The target is ribonuclease VapC20 from Moorella.

Target sequence: MSRAVFVDASAWIAITNRRDDYHFVAQELYRELLAGKTPLFTTTWVAYEALSLIKSRMGLKKTLELWGVLNNQRLVKLVRVSRIMEKAGLKIFFDYQDKTWGVVDCISIATMRLLNCRRAFAFDEHFREAGRQSGLEILP

Starting binder: MSTLERLMEALILVYEDNGGEAERDLYRFAYFYQNDNPDLTKDEAYREVKEAYEAVKAAAERGEPLDAETAAREFRRRR

The predicted pose of the binder on its target:
Amino acid sequence: MSRAVFVDASAWIAITNRRDDYHFVAQELYRELLAGKTPLFTTTWVAYEALSLIKSRMGLKKTLELWGVLNNQRLVKLVRVSRIMEKAGLKIFFDYQDKTWGVVDCISIATMRLLNCRRAFAFDEHFREAGRQSGLEILP
Amino acid sequence: MSTLERLMEALILVYEDNGGEAERDLYRFAYFYQNDNPDLTKDEAYREVKEAYEAVKAAAERGEPLDAETAAREFRRRR
């Protein structure tokens, strides 16, 4: 069974921003996952989204701290979004015309499938809904 | 769908994309494949993923329809 956990931008933001409503829950879960040596990954598109928001809200110092974490392969695998990941995600995005899922969320879900990853760490309700409807386990 | 079937599904997509960025995709898949097969070393996981990809290529070159379940079954039989 896959052990890896995908980390969404909302989780990175919650971990980093002390003023986030989910900060303490996110920190606790992040520490638990690291202590259990759970493989964590995120995608480059998700990472760039998180960096942009952290810079806007908290300034460059916190942004560089997050970027340091994202580039530390002992903490997180930073997965470059490839052409096959984009194609698979766009297919989800266009096939589900009745859903308002964002394209980045669809690419994240497609990437998880391609990598046999079934668990996601996320706080954004749109992602959590899309993930559950795609058969994913959403943490917390 | 089994771990091997999921891998074959992904490798078929890599093949159909004209190899794409095959080398980087294979290393990426091997990393996650090893997480699901912890008895393998990283090098062993890479070799298995590479062999699986070569099997997909060979099946396509023979004109066979590419199907993840069939590919997984054939690969498992050869092991």
């Amino acid at each position: 069974m896959s052990r890896a956990v995908f980390v969404d931008a909302s989780a990175w933001i919650a971990i980093t921003n002390r003023r986030d409503d989910y900060h303490f829950v996110a920190q606790e879960l992040y520490r638990e996952l690291l202590a259990g040596k759970t493989p964590l990954f995120t995608t480059t598109w998700v990472a760039y989204e998180a960096l942009s928001l952290i810079k806007s809200r908290m300034g460059l110092k916190k942004t560089l701290e997050l970027w340091g974490v994202l580039n530390n392969q002992r903490l997180v695998k930073l997965v470059r979004v490839s052409r096959i990941m984009e194609k698979a995600g766009l297919k989800i995005f266009f096939d589900y015309q009745d859903k308002t899922w964002g394209v980045v969320d669809c690419i994240s879900i497609a990437t998880m499938r391609l990598l046999n990853c079934r668990r996601a760490f996320a706080f954004d309700e749109h992602f959590r809904e899309a993930g559950r409807q795609s058969g994913l386990e959403i943490l917390p | 769908m089994s771990t091997l079937e999921r891998l074959m599904e992904a490798l078929i997509l890599v093949y159909e994309d004209n190899g794409g960025e095959a080398e980087r995709d294979l290393y990426r898949f091997a990393y996650f494949y090893q997480n699901d097969n912890p008895d393998l070393t990283k090098d062993e996981a890479y070799r298995e993923v590479k062999e699986a990809y070569e099997a997909v290529k060979a099946a396509a070159e023979r004109g066979e329809p590419l199907d993840a379940e069939t590919a997984a079954r054939e690969f498992r039989r050869r092991r």

Every structure and every effect on binding described here comes from computation, not experiment.

Round 1 makes the change R6K in the binder's first helix, where Arg6 rests against the target's Asn116 and near its like-charged Arg113. Predicted affinity is essentially unchanged, so the starting design remains the reference, the best version so far. Lysine keeps the Asn116 contact and the positive charge, which may be why it serves equally well.

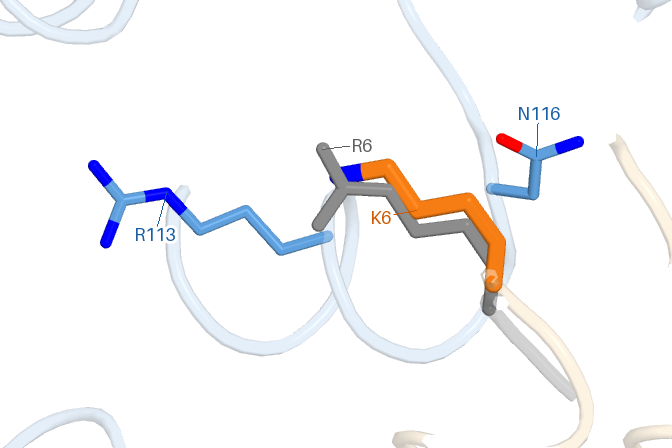
R6K beside target Arg113 and Asn116, with the old side chain in gray, the new one in orange and target residues in blue. Only one of the repeated predictions is pictured each time, with dashes for its possible hydrogen bonds; some don't hold up in repeat predictions, and the text doesn't count them.

Round 2 tries D17Y. Further along that helix, Asp17 touches the target's Ile84 and forms salt bridges with its Arg83 and Lys87. The variant is predicted to bind worse. No reliable pose emerges, but a neutral ring cannot make salt bridges, which is the likely cost.

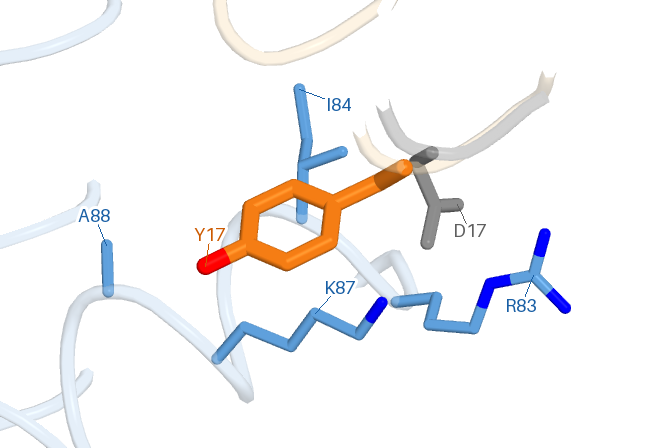
D17Y overlaid on the reference pose, near target Arg83, Ile84 and Lys87.

Round 3 replaces the same salt-bridging aspartate with arginine, D17R. Predicted affinity falls sharply. The binder's placement is again uncertain, though a positive charge facing target Arg83 and Lys87 would plausibly turn attraction into repulsion.

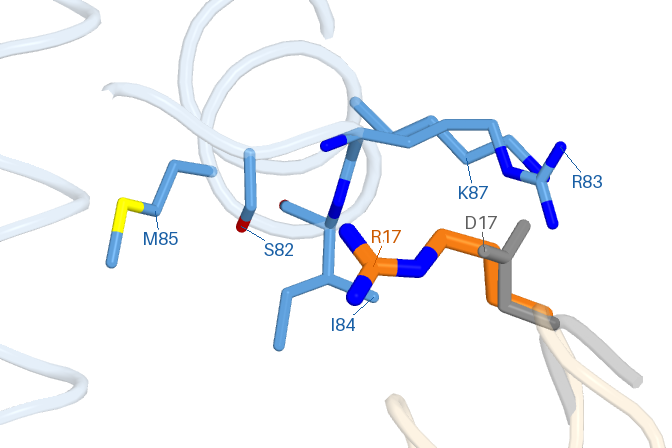
D17R overlaid on the reference pose, near target Arg83, Ile84 and Lys87.

Round 4 brings N35L to the second helix, where Asn35 lies against the target's Pro39. It comes out far ahead in the prediction and becomes the reference. Leucine meets the same proline, whose nonpolar ring probably suits a hydrocarbon better than an amide. Elsewhere, binder Glu21 gains a hydrogen bond to the backbone of target Arg83, and binder Phe29 reaches target Ile84.

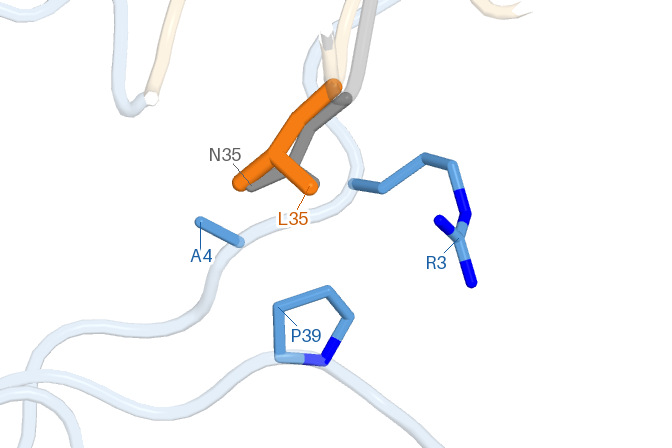
N35L with target Arg3, Ala4 and Pro39.

Round 5 tests L13Q, at a first-helix leucine that only grazes target Ile84 and Leu114. Predicted affinity falls. Glutamine brushes target Ala88 and Leu114, while the binder loses hydrogen bonds from Thr3 to target Asn116 and from Asp17 to target Arg83. A polar amide may be poorly matched to these nonpolar neighbors.

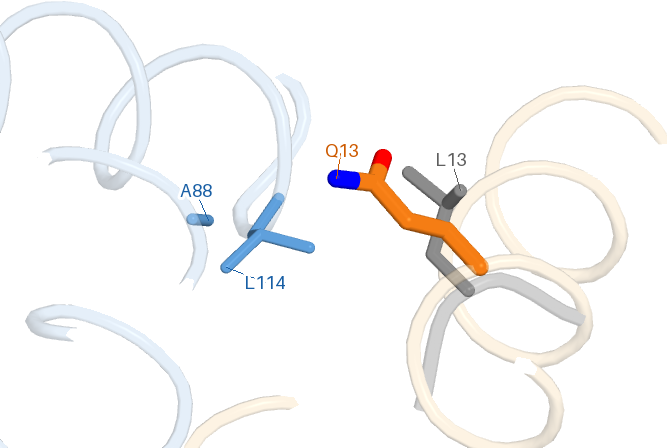
L13Q near target Ala88 and Leu114, with the old binder overlaid on the new pose.

Round 6 swaps that lightly engaged leucine for tyrosine, L13Y. The change is predicted to be damaging. Tyrosine settles against target Ile84 and Ala88 and hydrogen-bonds to the latter's backbone, yet the same hydrogen bonds disappear as with glutamine. Its local gains seem not to repay the disturbance elsewhere.

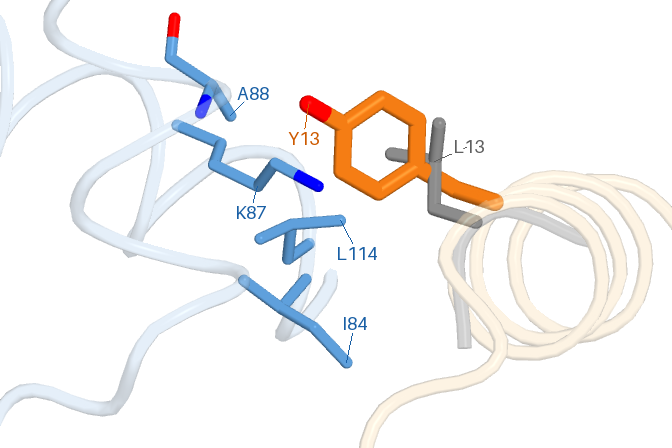
L13Y among target Ile84, Lys87, Ala88 and Leu114.

Round 7 pairs R6E with V14I. Binder Arg6 touches the target's Asn116, close to its Arg113 and Arg118, while binder Val14 skims target Ile84. The pair is predicted to bind much worse. Glutamate looks attractive beside arginines, but with no dependable pose, contacts cannot explain the result or single out either change.

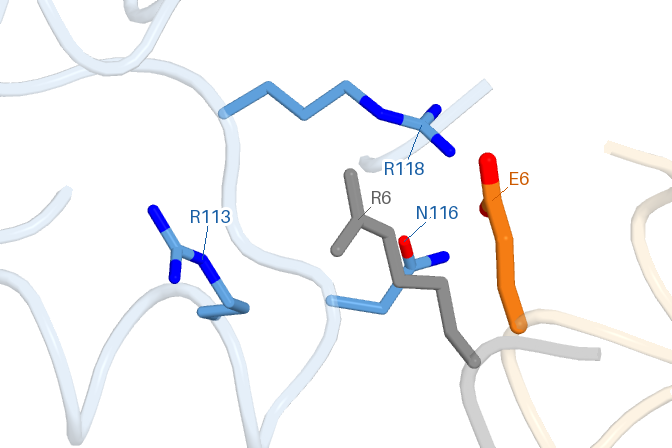
R6E overlaid on the reference pose, near target Arg113, Asn116 and Arg118.

Round 8 makes F29I in the second helix, where Phe29 leans on target Ile84 and Leu115. Predicted affinity rises, and the change joins N35L in the reference. Isoleucine makes only faint contact with target Leu114 and Leu115, but binder Arg6 now meets target Arg118, and binder Asp36 hydrogen-bonds to the backbone of target Arg3. The smaller side chain may let the helices seat more comfortably.

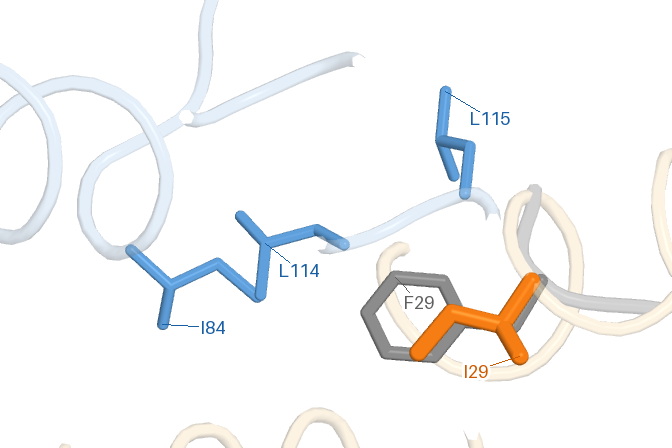
F29I with target Ile84, Leu114 and Leu115.

Round 9 combines R6D, R24T and L35E. In the binder, Arg6 contacts target Asn116 and Arg118, Arg24 has no consistent partner, and Leu35 covers target Pro39. The combination comes out far behind in the prediction. It yields no trustworthy pose. Putting a charge against the proline is a reasonable suspect, although this is also another setback involving an acid at position 6.

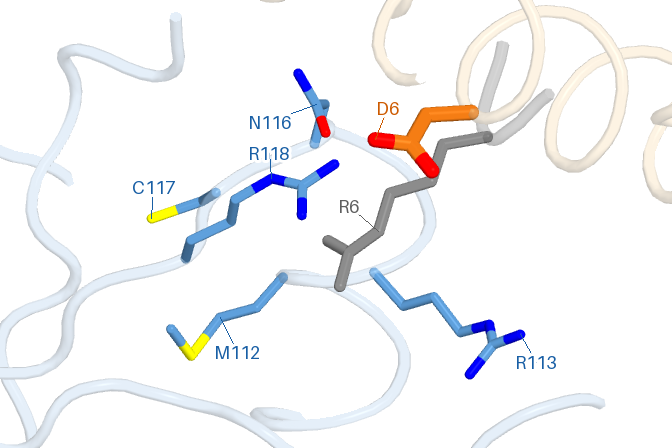
R6D overlaid on the reference pose, near target Arg113, Asn116 and Arg118.

Round 10 introduces F32Y and Y33Q. Binder Phe32 sits in a nonpolar patch formed by the target's Ala4, Phe41, Val79 and Leu115, whereas its neighbor Tyr33 makes no lasting contact. Predicted affinity falls steeply. The pose is unresolved, but the added hydroxyl at position 32 may be costly to bury there. Y33Q could also contribute.

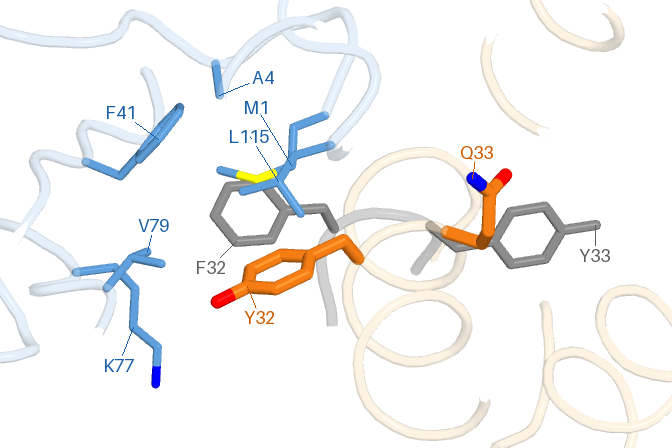
F32Y and Y33Q with target Ala4, Phe41, Val79 and Leu115.

Round 11 couples R28I with F32Y. Binder Arg28 lies against target Met85 and Leu115, one helical turn from Phe32 and its patch. Together the changes are predicted to be severely damaging. Ile28 contacts target Lys77, Val79 and Leu115, while Tyr32 stays on the patch but gives up Val79 and touches Lys77. The hydroxyl is again a plausible cause, though it is not tested alone.

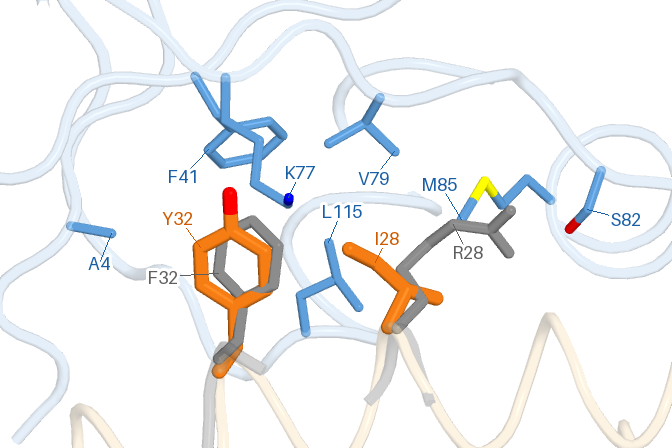
R28I and F32Y with target Phe41, Lys77, Val79, Met85 and Leu115.

Round 12 applies T3E, G20D and R28L. On the binder, Thr3 brushes target Asn116 and Arg118, the loop residue Gly20 has no regular partner, and Arg28 touches target Met85 and Leu115. The set is predicted to be advantageous, and all three enter the reference.

Glu3 grazes target Met1 and Asn116, Asp20 forms a salt bridge with target Arg83, and Leu28 rests on target Val79 and Leu115. Binder Glu21 also pairs with target Arg80. Better charge matching and nonpolar packing could both be helping.

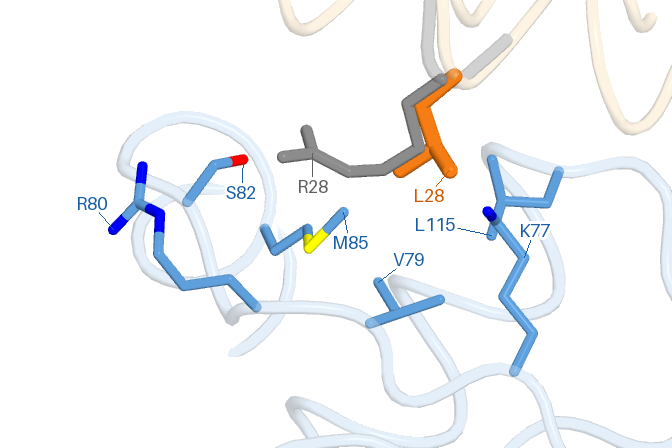
R28L with target Val79, Arg80, Met85 and Leu115.

Round 13 groups E9D, F32Y and L35Q. The binder's Glu9 forms a salt bridge with target Arg113, its Phe32 occupies the nonpolar patch, and its Leu35 meets target Pro39. This variant is predicted to bind worse.

The pose shifts, with Asp9 keeping the bridge, Tyr32 leaving target Ala4, Phe41 and Val79, and Gln35 losing hold of the proline. The salt bridges from binder Asp20 and Glu21 also vanish. Added polarity at two nonpolar contacts probably loosens the second helix's fit.

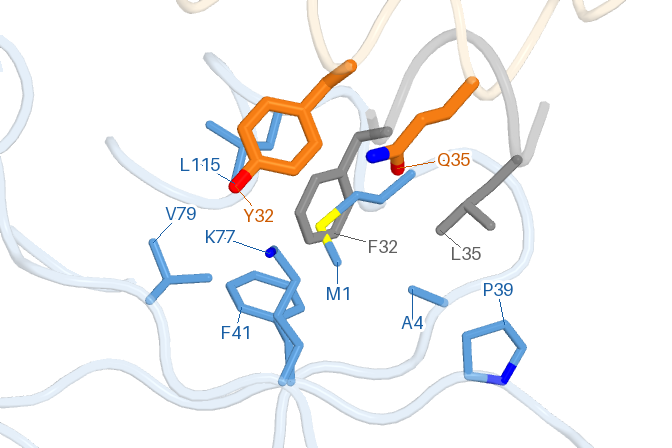
F32Y and L35Q with target Ala4, Pro39, Phe41 and Val79.

Round 14 tries N18G with D25I. Binder Asn18 has no stable contact with the target, while binder Asp25 hydrogen-bonds to target Ser82 and touches Ile84 beside it. The pair is predicted to bind better and is carried into the reference.

Gly18 lightly touches target Ile84, and Ile25 packs against it. Binder Glu3 gains a salt bridge with target Arg118, while binder Asp17 leaves target Arg83 and Ile84 to lean on Lys87. Removing a charge from beside nonpolar Ile84 may help, but so may the room that glycine creates.

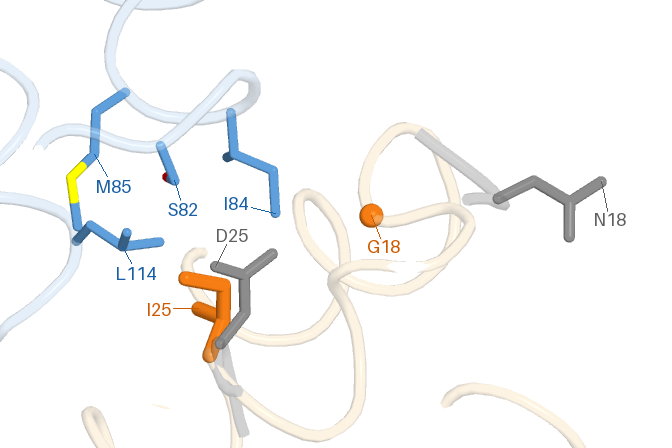
N18G and D25I with target Ser82, Ile84 and Met85.

Round 15 makes E21S and F32G. Binder Glu21 contacts target Ser82 and the backbone of Arg83, and binder Phe32 spans the patch around target Phe41. Predicted affinity falls a long way. Ser21 finds no steady partner, and Gly32 offers only a backbone hydrogen bond to target Met1. Stripping the ring from the patch is likely expensive, though its cost cannot be separated from that of losing the glutamate.

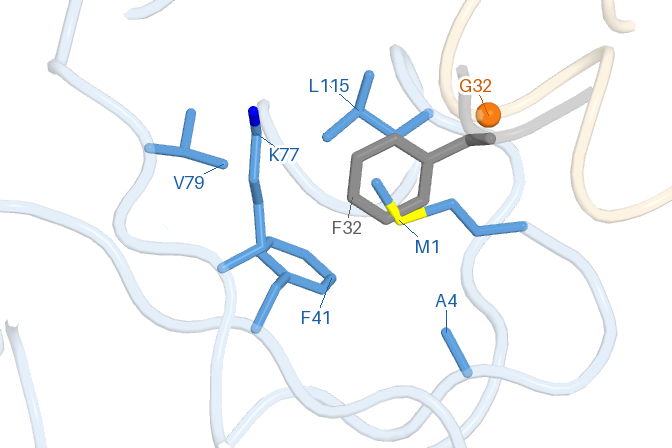
F32G with target Met1, Ala4, Phe41, Val79 and Leu115.

Round 16 tests I25A, shortening the side chain that rests on target Ile84. The change is predicted to be tolerated, with no clear gain or loss, so the reference keeps Ile25. Alanine scarcely reaches Ile84, suggesting that bulk here matters little. The gain in round 14 may therefore owe more to removing aspartate, or to N18G, than to isoleucine's packing.

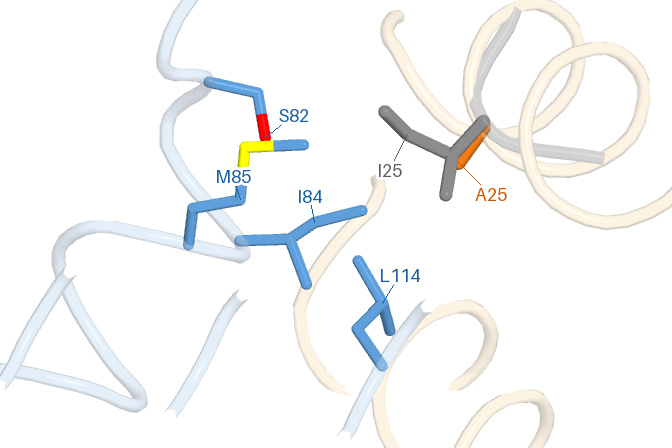
I25A with target Ser82, Ile84 and Met85.

The best design overall is the one from round 14. It carries T3E, N18G, G20D, D25I, R28L, F29I and N35L, and is predicted to bind far better than the start, with a confidently modelled interface.

Final binder: MSELERLMEALILVYEDGGDEAERILYLIAYFYQLDNPDLTKDEAYREVKEAYEAVKAAAERGEPLDAETAAREFRRRR

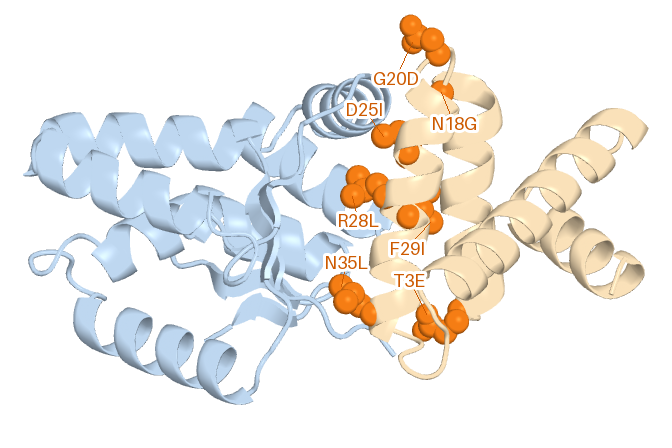
The final complex, with the target in pale blue, the binder in pale orange and side chains that differ from the start as orange spheres.

Against VapC20, the predictions favor a nonpolar face on the binder's second helix. Phe32 covers the target's Ala4, Phe41, Lys77, Val79 and Leu115, flanked by Leu28 on target Val79 and Leu115 and by Leu35 on target Pro39. Leucine at 35 has the strongest support from a single change. More bulk is not always rewarded: isoleucine is preferred to phenylalanine at 29, and alanine does about as well as isoleucine at 25.

Around that face, the predictions favor acidic side chains at particular sites, with Glu3 by target Arg118, Glu9 by target Arg113 and Asp17 by target Lys87, although only Asp17 is tested on its own. Binder position 6 accepts arginine or lysine despite its positive neighbors.

The substitutions to avoid in the binder are tyrosine or arginine at 17 and glutamine or tyrosine in place of Leu13. On the less direct evidence of combined changes, the predictions also discourage an acid at 6, glutamate or glutamine at 35, and either adding a hydroxyl to the Phe32 ring or taking the ring away.